# Side-chain changes in a minibinder against a DksA/TraR-type zinc finger protein

The starting design is a 71-residue helical minibinder. It lays its second and third helices against a mostly helical surface of the target, a zinc finger DksA/TraR C4-type domain-containing protein from the Patescibacteria group. Every structure here is modelled, and every binding outcome is a prediction drawn from those models, not a measurement.

Target: MLDKQKIKDKLEKERDMLLEELRDMGKLNSETGEWEATPEELDFPQSDQNDMADRFEDFEAKSSMLKTLEPRLQNILKALKSINKESFGRCEVCKKDIELARMDANPAARTCKKHLEN

Starting design: NRELDRLLRDIAEAEDPSDALAIIFNFWVVQGEVVEREYGGSERYAAARRAAKARFWRMVLQLLRDVRAAQ

Predicted starting complex, target first:
């Protein structure tokens, strides 16, 4: 049986830490609802190729991280929104209960192990 | 450390990247609590927090490389 309060606490902790990281890496576009990576402020009154290369690498790392973290945030928010519904913890593909161990380890899981590629 | 070895094995054995990411996030939450408990109010707090964050980044970026390699 799912311990919904334990799952909710875990999801809320992950949400809060994830939002902190997203604010450090990017900015929420209020028109699209999507997080967009922001470059560091670029101030090159005296050009330095190493400084520009470092900032591009930082920006690309932030973009890659944001692309990984944003979908996780959306899954967390969706799980929190639905946690009190009877359908919570059911595979979106087959509608059967997601394995208890999977839900304990990954409370934002949307599918059971049989349908991982969805 | 035995617990770290188990963590890395669980990440590597996850069938879905979402499960691997969940393991990484749980570790990061726990590390944040440890840093607060052991270094809060200390002049070493900022460094401890940065080290935990760098470890988290490394794990996520390594997961991304592993996912791309499996395609």
């Amino acid at each position: 049986m799912l311990d919904k309060q334990k799952i909710k606490d875990k999801l809320e902790k992950e949400r809060d830490m994830l939002l902190e990281e997203l604010r450090d890496m990017g900015k929420l576009n209020s028109e699209t609802g999507e997080w967009e990576a922001t470059p560091e402020e670029l101030d090159f009154p005296q050009s330095d190729q190493n400084d520009m290369a470092d900032r591009f690498e930082d920006f690309e790392a932030k973009s890659s991280m944001l692309k990984t973290l944003e979908p996780r945030l959306q899954n967390i928010l969706k799980a929190l929104k639905s946690i009190n519904k009877e359908s919570f913890g059911r595979c979106e593909v087959c509608k059967k209960d997601i394995e208890l161990a999977r839900m304990d380890a990954n409370p934002a899981a949307r599918t059971c192990k049989k349908h991982l590629e969805n | 450390n035995r617990e770290l070895d188990r963590l890395l094995r669980d990440i590597a054995e996850a069938e879905d990247p979402s499960d691997a990411l969940a393991i990484i996030f749980n570790f990061w939450v726990v590390q944040g609590e440890v840093v607060e408990r052991e270094y809060g109010g200390s002049e070493r707090y900022a460094a401890a927090r940065r080290a935990a964050k760098a470890r988290f980044w490394r794990m996520v970026l390594q997961l991304l490389r592993d996912v791309r390699a499996a395609q």

On binder helix 2, Ser18 and Asp19 make polar contacts around target Arg102 and Asn106, while Leu21, Phe25, Trp28 and Val29 cover a surface that includes target Met17, Leu18, Thr68 and Leu69. On helix 3, Arg49 and Lys53 pair with an acidic patch formed by target Glu20, Glu21 and Asp24. Binder Trp57, Val60 and Leu64 rest on the region around target Met65. This design is the first lead.

## 1. Ile23Tyr

Binder Ile23, on helix 2, has no consistent contact with the target. Compared with the starting design, the binder carrying Ile23Tyr shows a predicted gain in affinity and becomes the current lead. Tyr23 lies against target Ala105, and binder Asp19 adds packing against target Arg102. The longer aromatic side chain probably spans a gap that isoleucine cannot.

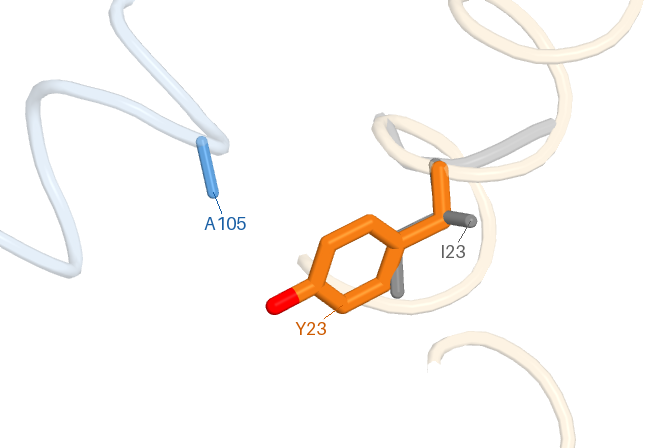
Ile23Tyr beside target Ala105, with the old side chain in gray, the new one in orange and the target in blue. Each close-up shows one of several predicted models, with close polar atoms joined by dashes; the text counts only contacts that most of the models share.

## 2. Asp16Ser

Binder Asp16 sits in the loop before helix 2, where in the current lead it forms a salt bridge with target Arg102 and touches target Leu116. For this binder, Asp16Ser is predicted to hinder binding, and it is not kept. The variant has no reliable modelled pose, but a plausible cause is that neutral serine cannot replace the charge pairing.

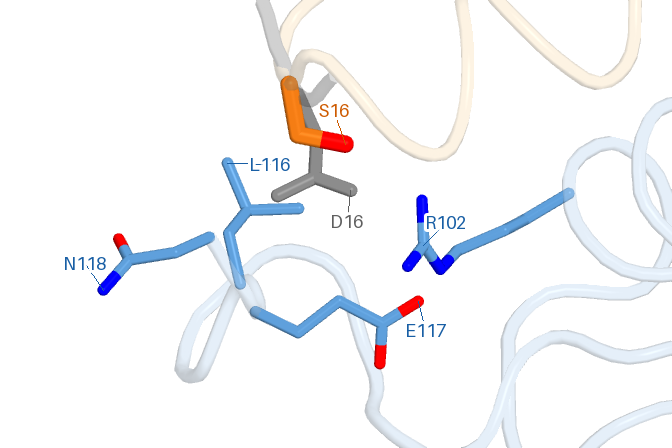
Asp16Ser with target Arg102, Leu116, Glu117 and Asn118.

## 3. Glu15Leu and Phe25Gln

Binder loop residue Glu15 makes no lasting contact, whereas Phe25 on helix 2 rests against target Glu14, Leu18 and Leu69. Should Glu15Leu and Phe25Gln be adopted, the target is expected to be held far more weakly, so the lead stands. How this variant would sit is uncertain. A polar amide facing two leucines is the likelier problem, although the changes are not tested apart.

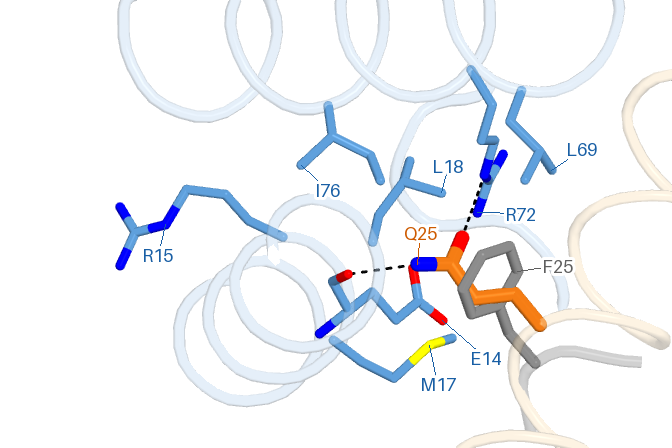
Phe25Gln among target residues including Glu14, Leu18, Leu69 and Arg72.

## 4. Ser18Asn and Val29Trp

Consider Ser18Asn and Val29Trp, both on helix 2. Ser18 hydrogen-bonds to target Asn106, partly through backbone, and Val29 touches target Lys13 and Met17. Relative to the current lead, predicted affinity is lowered, and the pair is dropped. No dependable pose emerges. Both replacements are larger, so either could crowd an existing contact.

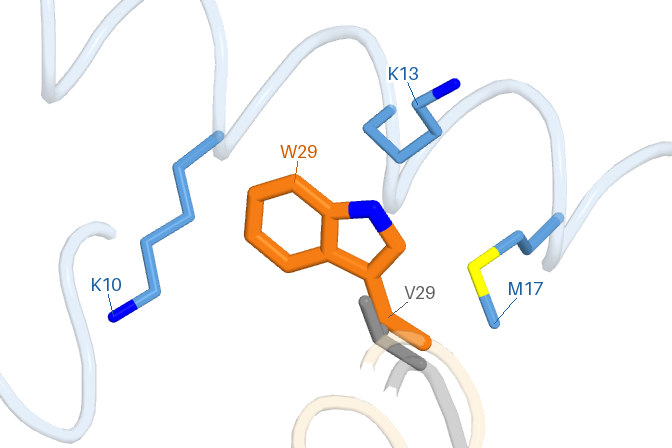
Val29Trp with target Lys10, Lys13 and Met17.

## 5. Asp16Ile and Glu33Asp

Asp16Ile removes the loop carboxylate beside target Arg102 and Leu116, while Glu33Asp shortens a helix 2 residue that has no stable contact in the current lead. The pair is predicted to underperform the lead by a wide margin and is set aside. The modelled placement is unreliable, though loss of the salt bridge would fit both this result and that of Asp16Ser.

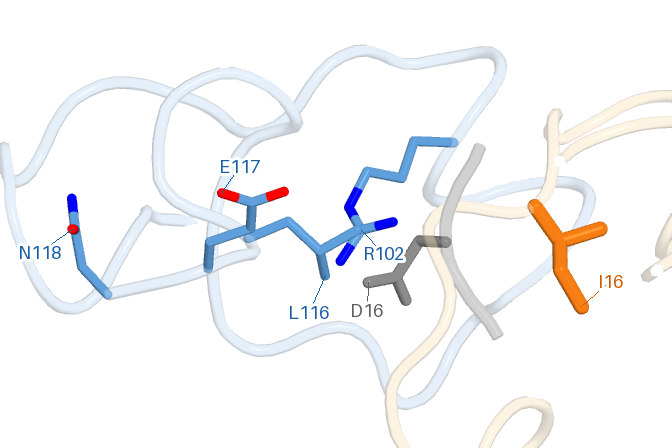
Asp16Ile with target Arg102, Leu116, Glu117 and Asn118.

## 6. Asp16Trp and Val60Tyr

Aromatic rings replace both Asp16, the partner of target Arg102, and Val60, which contacts target Met65 and Thr68 from helix 3. Predicted affinity for this variant goes down sharply, and the lead is unchanged. Without a trustworthy pose, the lost charge and the added bulk both remain possible causes.

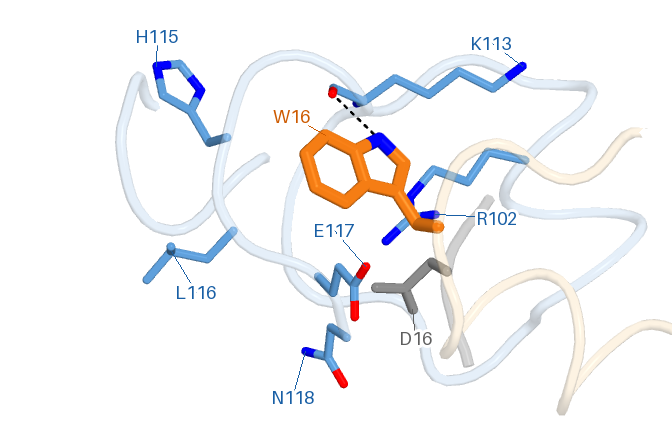
Asp16Trp among target residues including Arg102, His115, Leu116 and Glu117.

## 7. Asp16Val

Asp16Val alone puts a branched hydrocarbon in place of the acid next to target Arg102 and Leu116. Compared with the current lead, this binder shows a large predicted loss of affinity and is not retained. Its contacts cannot be assigned with confidence. Serine also lacks the charge but costs less, which suggests that valine additionally suits the loop's shape or polar surroundings poorly.

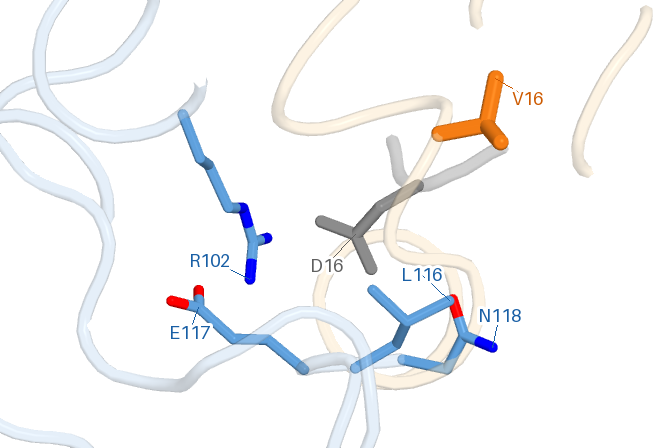
Asp16Val laid onto the earlier design's pose, with target Arg102, Leu116, Glu117 and Asn118.

## 8. Asn26Trp

Binder Asn26, on helix 2, only grazes target Lys10, Glu14 and Ala105. Asn26Trp is predicted to be roughly binding-neutral, so the lead keeps asparagine. The indole settles against target Lys10, but packing on a flexible lysine probably adds little.

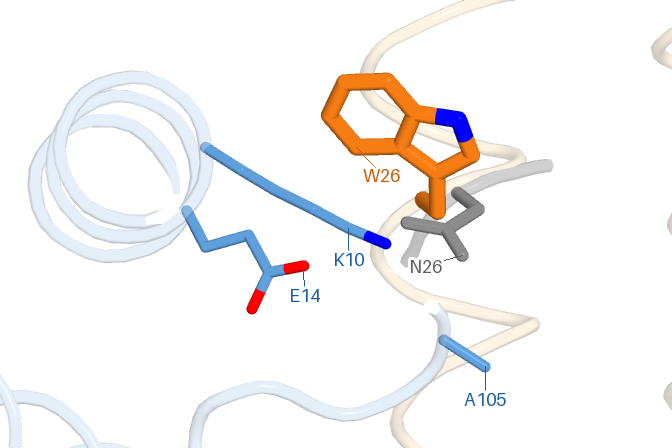
Asn26Trp with target Lys10, Glu14 and Ala105.

## 9. Asp16Leu and Arg49Pro

Asp16Leu replaces the loop acid that pairs with target Arg102, and Arg49Pro replaces a helix 3 residue in marginal contact with target Glu20. Should both be adopted, the target is expected to be held much more weakly, and neither is kept. The model finds no convincing arrangement. Leucine cannot form the salt bridge and proline tends to disrupt helices, so both may contribute.

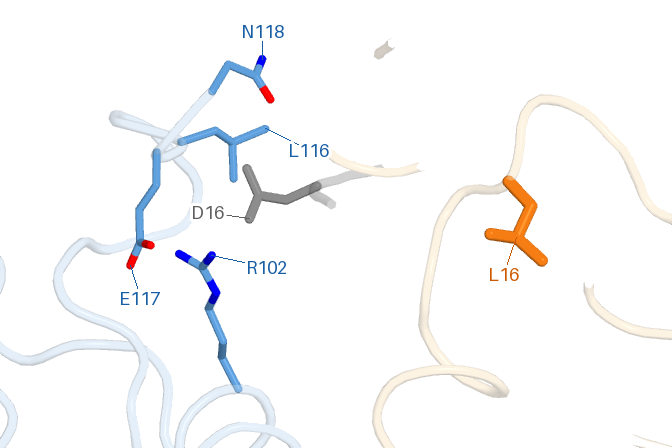
Asp16Leu laid onto the earlier design's pose, with target Arg102, Leu116, Glu117 and Asn118.

## 10. Ser18Glu and Asp19Asn

Consider Ser18Glu and Asp19Asn at the start of helix 2. Both original residues hydrogen-bond to target Asn106, and Asp19 also forms a salt bridge with target Arg102. Computed affinity is greatly lowered relative to the current lead, which stays in place. The new pose is uncertain, but lengthening one residue and neutralizing the other plausibly disrupts this compact polar network.

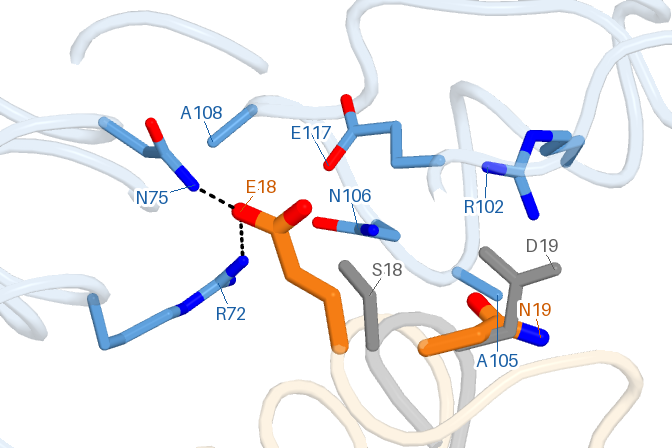
Ser18Glu and Asp19Asn among target residues including Arg72, Arg102 and Asn106.

## 11. Leu64Ile

Binder Leu64, on helix 3, lies against target Ser64 and Thr68. Leu64Ile is predicted to outperform the current lead and is carried forward. Isoleucine keeps both contacts. Nearby, binder Leu61 now meets target Ala61 and binder Arg68 hydrogen-bonds to target Ser64, while binder Val60 loses target Thr68. The different branching may let helix 3 seat more favorably.

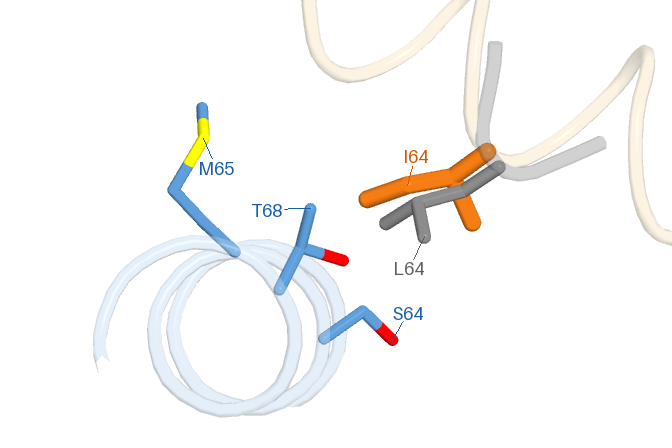
Leu64Ile with target Ser64, Met65 and Thr68.

## 12. Glu33Ile and Phe56Met

Binder Glu33 on helix 2 lightly brushes target Lys13, as Phe56 on helix 3 does target Glu21. Predicted affinity for the variant with Glu33Ile and Phe56Met goes down, and it is discarded. Met56 packs against target Glu21, Ile33 finds no regular partner, and binder Asp16 now lies near the like-charged target Glu117. That repulsion, or the loss of an acid near target Lys13, may outweigh the new packing.

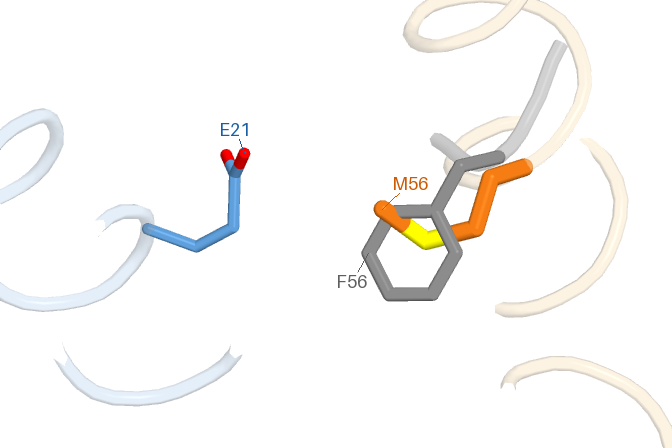
Phe56Met beside target Glu21.

## 13. Leu21Tyr

Binder Leu21, on helix 2, rests against target Arg72. Compared with the current lead, the binder carrying Leu21Tyr shows a large loss of predicted affinity, so leucine stays. Tyr21 contacts target Thr68 instead. Binder Asn26 loses a hydrogen bond to target Lys10, binder Trp57 leaves target Lys62, and binder Asp16 meets target Glu117, gaining a backbone hydrogen bond but bringing two acids together. Such scattered shifts suggest that the ring is too bulky and displaces the binder.

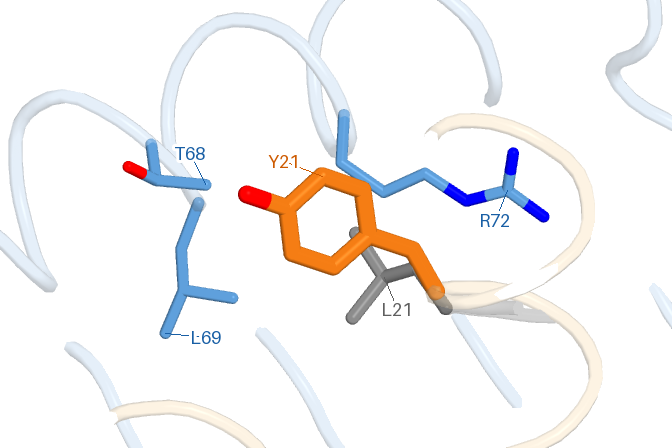
Leu21Tyr with target Thr68, Leu69 and Arg72.

## 14. Phe25Val and Trp57Arg

On helix 2, Phe25 covers target Glu14, Leu18, Leu69 and Arg72. On helix 3, Trp57 hydrogen-bonds to target Glu21 and touches target Met25, Lys62 and Met65. Together, Phe25Val and Trp57Arg are predicted to help binding greatly, and the variant becomes the current lead.

Val25 retains target Glu14 and Leu18, while Arg57 forms salt bridges with target Glu21 and Asp24 and still lies along target Met65. Binder Leu21 gains target Thr68, and binder Asn26 engages target Asp104 and Ala105. In exchange, binder Asp16 loses both its contacts and Ser18 its backbone hydrogen bond. Arginine's fit to the acidic patch is an attractive explanation, but the smaller valine may also reseat helix 2, and neither change is isolated.

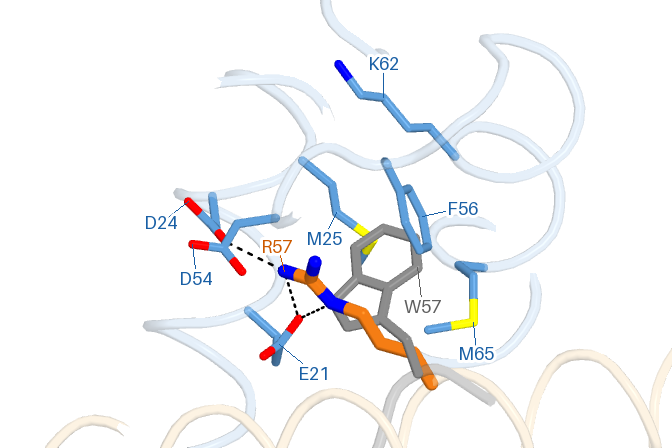
Trp57Arg among target residues including Glu21, Asp24, Met25 and Met65.

## 15. Asn26Gln and Trp28Gly

On helix 2, Asn26 now hydrogen-bonds to target Lys10 and the backbone of target Asp104 and Ala105, while Trp28 covers target Met17, Leu18 and Glu21. Should Asn26Gln and Trp28Gly be adopted, the target is expected to be held about equally tightly, so the lead remains. Gln26 keeps the bonds to target Lys10 and Ala105, but Gly28 scarcely reaches target Met17. New packing of binder Phe56 against target Met17, and of binder Arg57 against target Met25, may offset the missing ring.

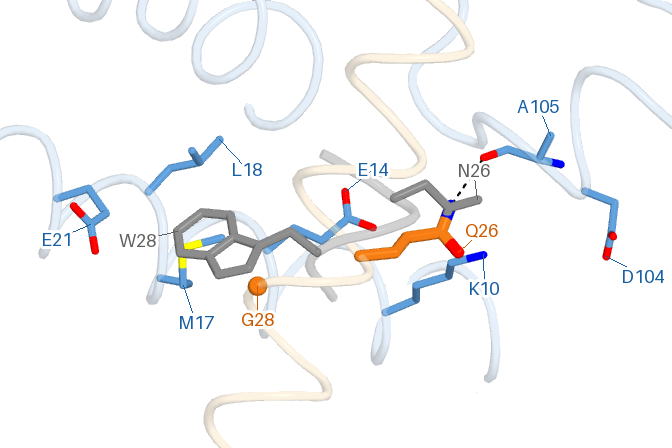
Asn26Gln and Trp28Gly among target residues including Lys10, Met17, Glu21 and Ala105.

## 16. Arg57Val

Consider Arg57Val, which replaces the helix 3 residue that pairs with target Glu21 and Asp24 and touches target Met65. Relative to the current lead, predicted affinity is lowered, and arginine is retained. Val57 keeps only the methionine contact. Binder Asn26 also loses contacts, although binder Asp16 regains target Leu116 and binder Asp19 bonds to target Asn106. The result suggests that arginine's salt bridges add something that a small hydrophobic contact cannot.

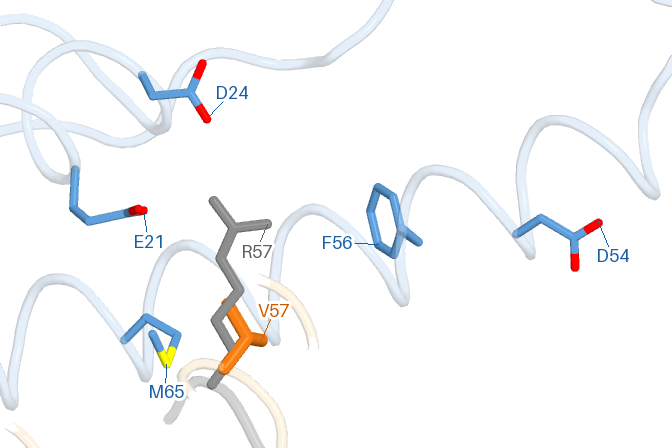
Arg57Val among target residues including Glu21, Asp24 and Met65.

## 17. Asp10Leu and Leu63His

Binder Asp10, on helix 1, is just within reach of target Ala105, and Leu63, on helix 3, has no persistent contact. Asp10Leu with Leu63His is predicted to outperform the current lead, and both are kept. Leu10 only skims target Ala105, as His63 does target Thr68. Binder Arg57 gains target Met25, while binder Asn26 loses its packing on target Ala105 and binder Arg68 a salt bridge to target Glu60. These contacts do not clearly explain the gain.

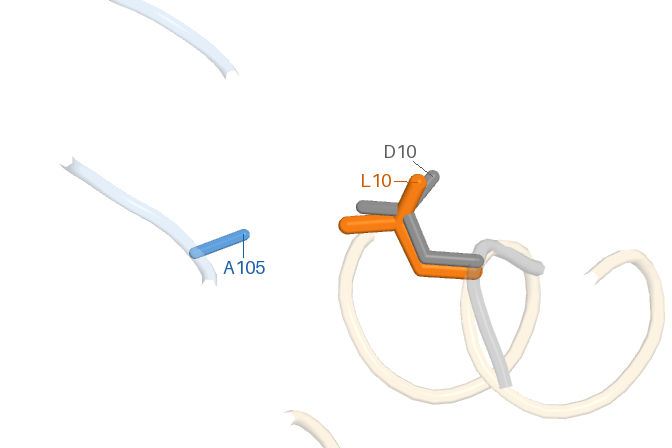
Asp10Leu beside target Ala105.

## The best design and what the target favors

Variant 17 ranks highest, with predicted binding far better than that of the starting design. It carries Asp10Leu, Ile23Tyr, Phe25Val, Trp57Arg, Leu63His and Leu64Ile, and its interface is modelled with confidence.

Final design: NRELDRLLRLIAEAEDPSDALAYIVNFWVVQGEVVEREYGGSERYAAARRAAKARFRRMVLQHIRDVRAAQ

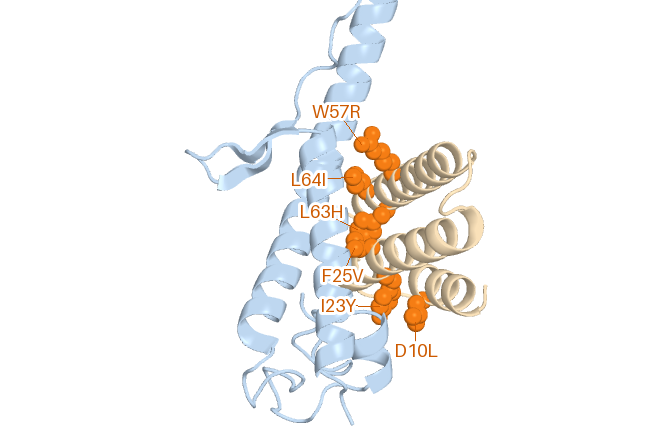
The whole final complex, with the target in pale blue, the binder in pale orange and side chains that differ from the start as orange spheres.

The predictions favor a hydrophobic center of moderately sized side chains. Binder Leu21, Val25 and Val29 cover the surface around target Met17, Leu18 and Thr68, while binder Val60, Leu61 and Ile64 gather around target Met65. Single changes support isoleucine over leucine at binder position 64, and tyrosine at 23, where it reaches target Ala105. Binder positions 26 and 28 appear more tolerant, and Leu10 and His63 are supported only as a pair.

Around this center, the predictions favor complementary charge and hydrogen bonding. Binder Arg49, Lys53 and Arg57 face target Glu20, Glu21 and Asp24, and binder Ser18 and Asp19 are best kept small and polar, and acidic, respectively, near target Asn106 and Arg102. Aspartate is also preferred at binder position 16, although every replacement is tested before its contacts fade in variant 14.

The changes to avoid are serine or valine at binder position 16, tyrosine at 21 and valine at 57. On the weaker evidence of paired changes, the predictions also disfavor larger hydrophobic residues at 16, glutamine at 25, bulky rings at 29 or 60, and proline at 49.